# Side-chain swaps in a nanobody against a Legionella STAS-like protein

The target is a STAS-like domain-containing protein from Legionella.

Target sequence: MTSFKINLKDMIASEPSRASAVNIRKEILNLLKVYDTVQLDLKNVNFTPSVADEIIGVLATELGAVIFKQKIHLINVSESQKALMSHVVARRLINSEKSFHKL

Starting nanobody, numbered sequentially along the chain: QVQLQESGGGLVQAGGSLRLSCATSTHLSSILFVAWFRQAPGKEREFVAVLDFFEGDTDYANSVKNRFTISRDNAKNTVYLQMNSLKPEDTAVYYCAANDLDLDLILNGVFTNWGQGTQVTVSS

Backbone model:
Amino acid sequence: MTSFKINLKDMIASEPSRASAVNIRKEILNLLKVYDTVQLDLKNVNFTPSVADEIIGVLATELGAVIFKQKIHLINVSESQKALMSHVVARRLINSEKSFHKL
Amino acid sequence: QVQLQESGGGLVQAGGSLRLSCATSTHLSSILFVAWFRQAPGKEREFVAVLDFFEGDTDYANSVKNRFTISRDNAKNTVYLQMNSLKPEDTAVYYCAANDLDLDLILNGVFTNWGQGTQVTVSS
Repeated sequence: MTSFKINLKDMIASEPSRASAVNIRKEILNLLKVYDTVQLDLKNVNFTPSVADEIIGVLATELGAVIFKQKIHLINVSESQKALMSHVVARRLINSEKSFHKL
Repeated sequence: QVQLQESGGGLVQAGGSLRLSCATSTHLSSILFVAWFRQAPGKEREFVAVLDFFEGDTDYANSVKNRFTISRDNAKNTVYLQMNSLKPEDTAVYYCAANDLDLDLILNGVFTNWGQGTQVTVSS
């Protein structure tokens, strides 16, 4: 029943790195230990595909589709961000659903 | 909702080639992934190839690598599977599948739309 809102713009530096993206994802996972849901506010966030994948794509893999849908709520999502979010999530779920081996 | 229709199947001798087509009802720019699957009688449906429209890369099942090529023609809203050096074990019904841009639909099932399939038969 409890929710925590993250203003993602405040957490992403003007020059985001792989390490900062990983740390943001770890913080989201830690918040889910305390809160039932996390709201990710995407207003004015400028994602690269790699940063979007590290935060959102990998998060979908770690939680799985059911838990991700239940606990992660993206808000203030622009049309371009919507396509990017859908892509990084779908790509990760395709790889984990396993009709599909990368070796 | 994307509608998909496969074509180009048929009977071919081992070592031959076929090109399958997957025509989409919408512009390809609104699609994230198109994949080919196949199902032989009495077997589970298996992955063959995938095209990522966003990144532009492709991937293949090990059993078809270097023989099959997935490609697209945006002007025709069509994805192709070029199948070379065909073997009898490639005999199956081939399906194309796609997902929408809708994250809620993706979270319920990765490939949301499927064609009806096209038969490929490879004679020895």

The structures and binding effects described here, however plausible, are predictions rather than measurements.

## Trial 1: G109N

The CDR3 swap G109N is favored by the calculation and enters the parent sequence, the best design so far. Neither residue keeps a steady contact with the target, so contacts do not explain the gain. Replacing flexible glycine may help the loop hold its shape.

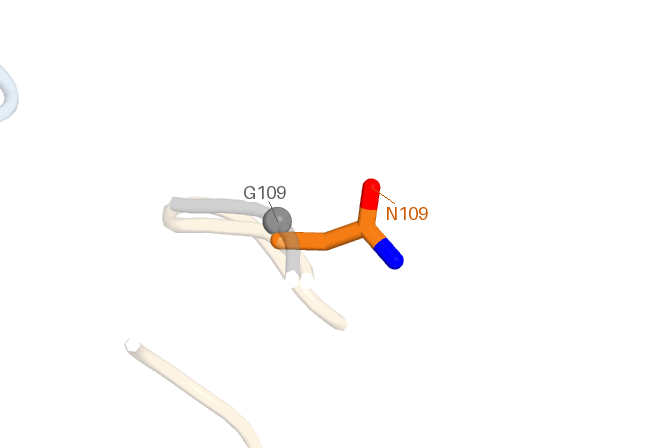
G109N, with the old residue in gray and the new in orange; target residues, otherwise blue, are too distant to appear. Here and below, any dashes link polar atoms that lie close in one sampled model; the description keeps to bonds found in a majority of the models.

## Trial 2: F54Y, D100T and L101P

Together, F54Y in CDR2 and D100T and L101P in CDR3 are predicted to strengthen binding, and all three are carried forward. Y54 keeps an aromatic ring against target A83, L84 and H87, while position 100 has no steady target contact before or after. Position 101 trades a backbone hydrogen bond to target S86 for packing against target A83. This trial alone cannot apportion the credit.

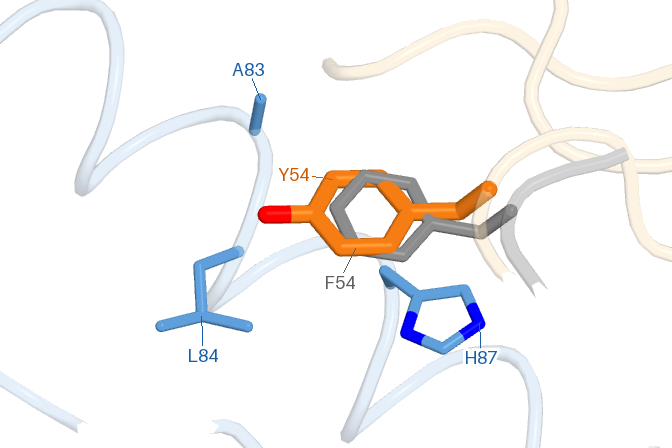
F54Y beside target A83, L84 and H87.

## Trial 3: P101L

Restoring leucine with P101L is predicted to weaken binding, so proline stays. Both residues rest on target A83, and a new contact between binder V110 and target E97 does not compensate. This reversal isolates a benefit of proline, perhaps because its ring restrains the CDR3 backbone.

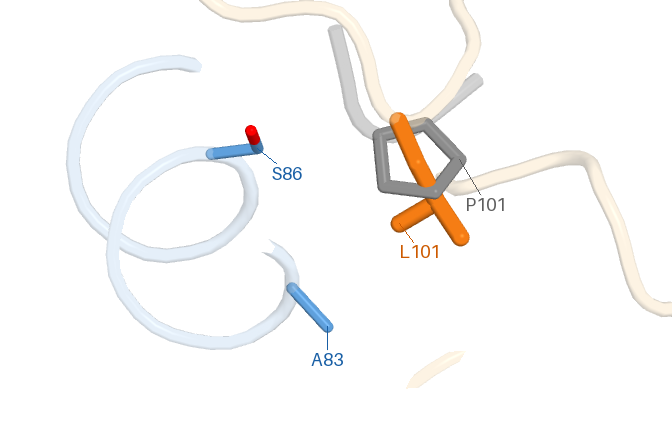
P101L with target A83 and S86.

## Trial 4: D59Y, P101M and L103M

The calculation disfavors combining D59Y in CDR2 with P101M and L103M in CDR3. Y59 gives up a salt bridge to target K98 and lies against the target's L103. M101 still meets target A83, while binder M103 spreads across target M85, S86 and V89 but loses the backbone hydrogen bond to S86. The added packing may not repay the loss of polar contacts and proline.

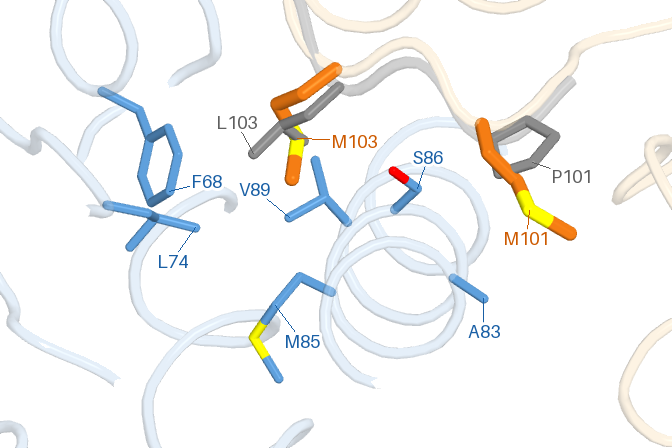
L103M and P101M near target A83, M85, S86 and V89.

## Trial 5: Y54H, D104G and L107Y

With Y54H, D104G and L107Y, binding is predicted to weaken greatly. In the parent sequence, Y54 covers target A83, L84 and H87; in CDR3, D104 touches target K69 and L107 sits against target A65, F68 and K69. The variant cannot be placed reliably on the target, so its contacts are unknown and no single swap can be blamed.

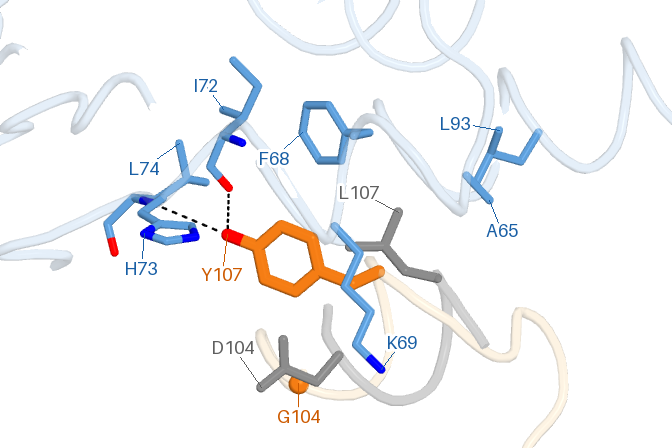
L107Y and D104G with target residues including A65, F68 and K69.

## Trial 6: F33L, D59K and L107I

F33L, D59K and L107I are strongly disfavored as a set, again without a dependable model of the complex. The parent's F33, in CDR1, contacts target H87, A90, R91 and I94. Besides removing that ring and reshaping binder L107, the swaps put a positive charge where D59 pairs with target K98, which could cause repulsion.

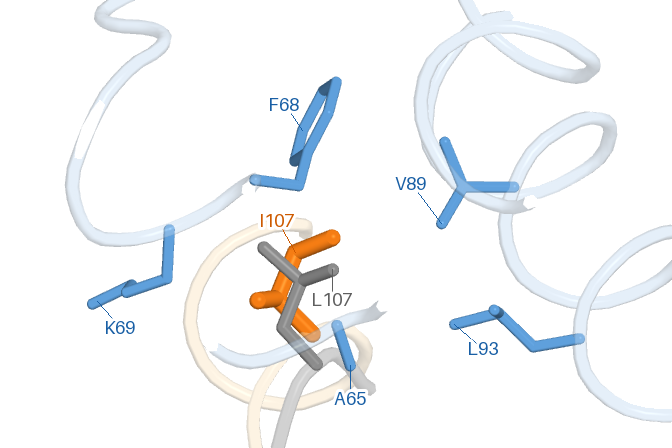
L107I with target A65, F68, K69, V89 and L93.

## Trial 7: F33L and D104T

Pairing F33L with D104T weakens predicted binding. L33 only grazes target A90 and I94, losing H87 and R91, and T104 scarcely reaches target K69. Binder D52 also stops packing against target H87. Leucine seems a poor substitute for the broad ring, although D104T may share responsibility.

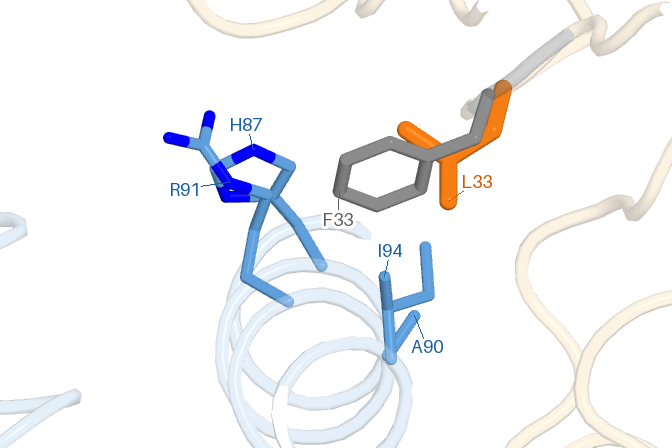
F33L facing target H87, A90, R91 and I94.

## Trial 8: D102H

The CDR3 swap D102H leaves predicted binding about the same and is not adopted. Aspartate and histidine each just brush target S86, consistent with a peripheral position where the negative charge matters little.

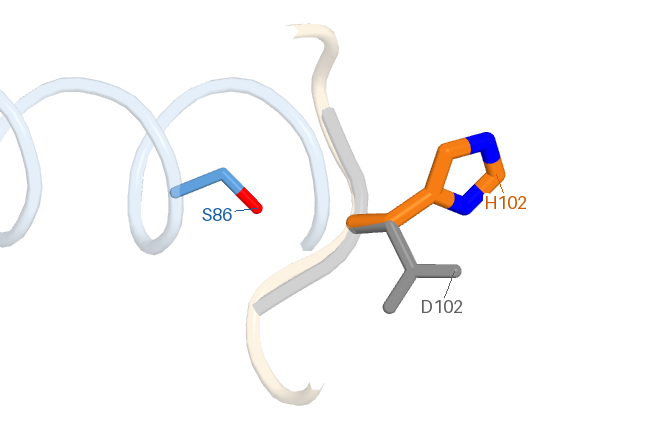
D102H next to target S86.

## Trial 9: F33V and N108D

F33V with N108D is disfavored by the calculation. Small V33 retains only target I94, and binder D52 again loses its packing against target H87. In CDR3, D108 turns a hydrogen bond with target K69 into a salt bridge. Since that pairing looks suitable, the missing ring is the likelier cost.

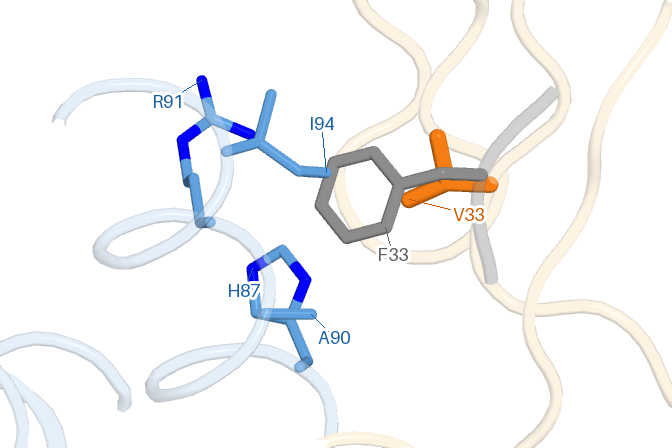
F33V with target H87, A90, R91 and I94.

## Trial 10: Y54F, D102L and N108Q

Y54F, D102L and N108Q together are predicted to weaken binding sharply. F54 keeps tyrosine's packing partners and L102 remains marginal at target S86, but Q108 loses the hydrogen bond to target K69. That loss, a missing hydroxyl or an exposed leucine could contribute, though the contacts do not fully explain so large a drop.

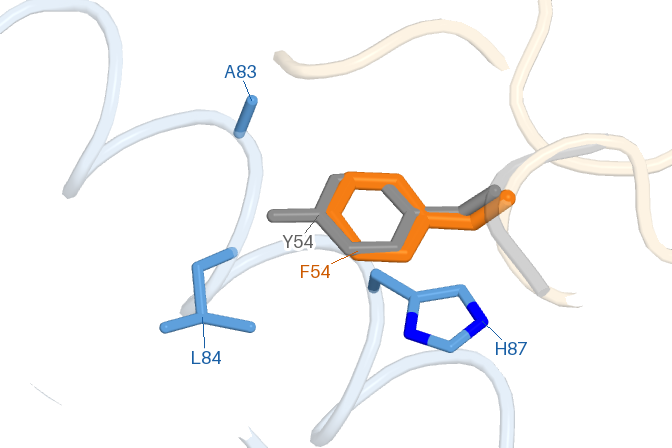
Y54F alongside target A83, L84 and H87.

## Trial 11: P101S

On its own, P101S is disfavored by the calculation. Serine touches target A83, as proline, leucine and methionine do. Because that contact survives each swap, proline's advantage probably lies in backbone shape.

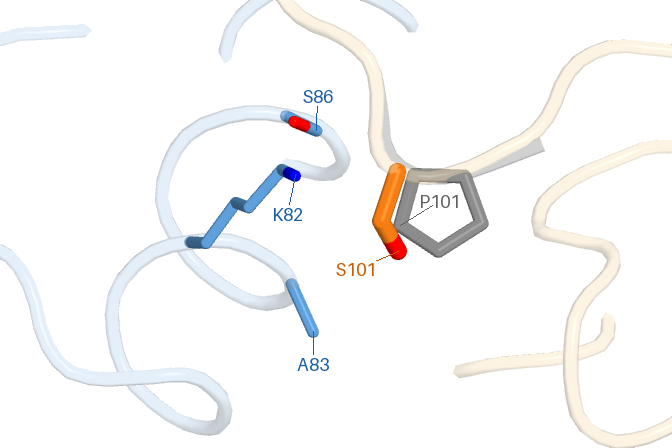
P101S near target K82, A83 and S86.

## Trial 12: L107F

The single swap L107F greatly weakens predicted binding. The ring keeps target A65 and F68 and reaches A60 and V89, but leaves K69. Binder L103 also exchanges its backbone hydrogen bond to target S86 for simple packing. The bulkier residue may displace the loop: touching more of the target need not mean fitting better.

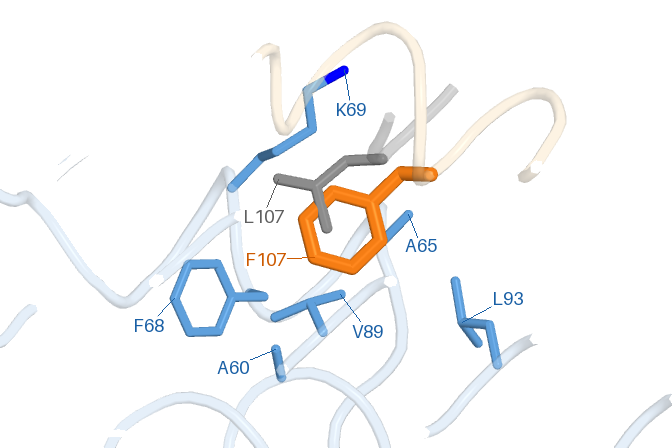
L107F among target A60, A65, F68, K69 and V89.

## Trial 13: F33Y, D59P and I106L

The combination of F33Y, D59P and I106L is heavily disfavored, and no trustworthy bound arrangement emerges. The swaps add a hydroxyl to the CDR1 ring, remove the acid paired with target K98, and alter the branching of a CDR3 residue that lies on target S86 and A90. Their effects cannot be separated.

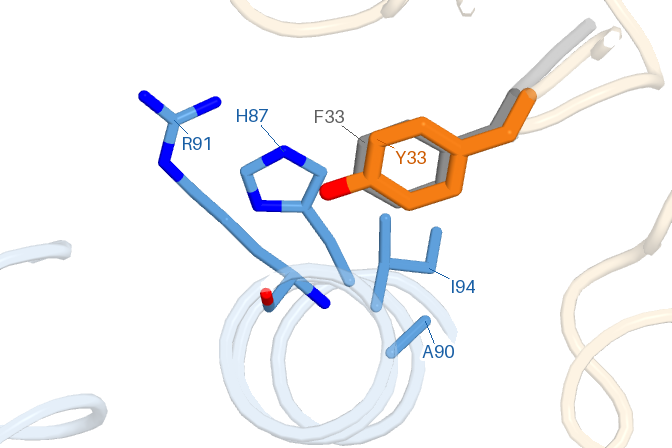
F33Y with target H87, A90, R91 and I94.

## Trial 14: N108D and T112Y

N108D and T112Y, both in CDR3, are predicted to strengthen binding and join the parent sequence. D108 again replaces the hydrogen bond to target K69 with a salt bridge, while neither residue at 112 steadily touches the target. Charge pairing is the simplest explanation, although Y112 could help indirectly. The result also supports suspecting F33V in trial 9.

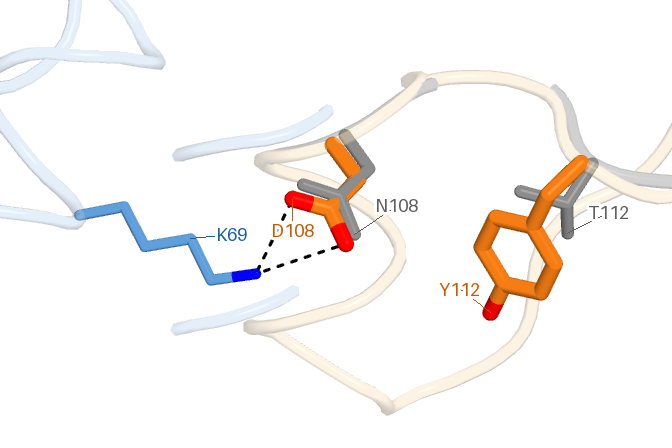
N108D and T112Y with target K69.

## Trial 15: D57R and L107V

The calculation disfavors D57R in CDR2 combined with L107V. Binder positions 57 and 52 both lose their salt bridges to target R91, although binder E55 gains one. The shorter V107 no longer reaches target A65, and binder D104 leaves target K69. Both charge reversal and reduced packing are plausible costs.

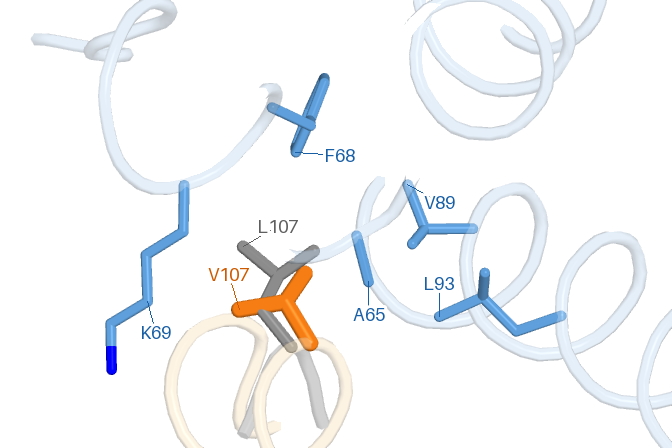
L107V near target A65, F68 and K69.

## Trial 16: E55S, D59Q and F111I

E55S and D59Q in CDR2, with F111I in CDR3, are predicted to weaken binding severely. S55 barely reaches target H87, Q59 trades the salt bridge with target K98 for a glancing contact with target N95, and I111 loses target I94. Binder F33 and Y54 also lose target H87 and A83, respectively, suggesting that the loosening spreads beyond the swapped positions.

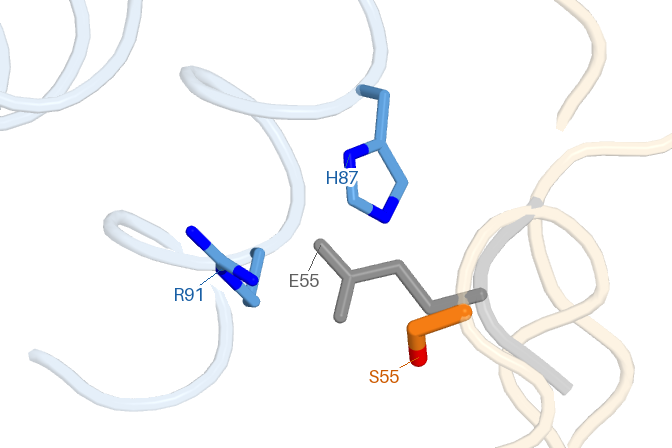
E55S beside target H87 and R91.

## The resulting design

The best design, from trial 14, carries F54Y, D100T, L101P, N108D, G109N and T112Y. It is strongly favored over the start, and its interface is modelled with confidence.

Final sequence: QVQLQESGGGLVQAGGSLRLSCATSTHLSSILFVAWFRQAPGKEREFVAVLDFYEGDTDYANSVKNRFTISRDNAKNTVYLQMNSLKPEDTAVYYCAANTPDLDLILDNVFYNWGQGTQVTVSS

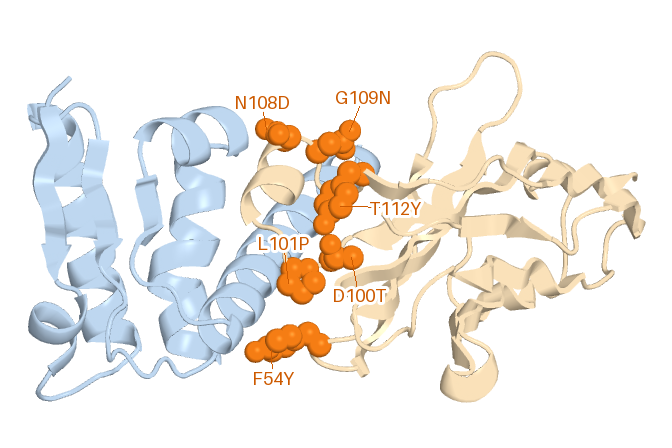
The final complex, with the target pale blue, the binder pale orange and side chains that differ from the start as orange spheres.

## What this target wants from a binder

The predictions favor hydrophobic and aromatic cover along the target's helical stretch from A83 to I94, supplied by binder L32, F33, Y54, L103, I106, V110 and F111. Single swaps give the clearest preferences: proline over leucine or serine at binder 101, and leucine over phenylalanine at binder 107, beside target A65, F68 and K69.

Around this packing, the favored design sets acids against the target's basic residues: binder D52 and D57 with target R91, D59 with target K98, and D108 with target K69. It also keeps hydrogen bonds from binder D52 to target H87 and from the binder's L103 backbone to target S86.

The predictions argue against shrinking binder F33 or F111, reshaping L107, or removing the acids at 57 and 59, though much of that evidence comes from combined swaps.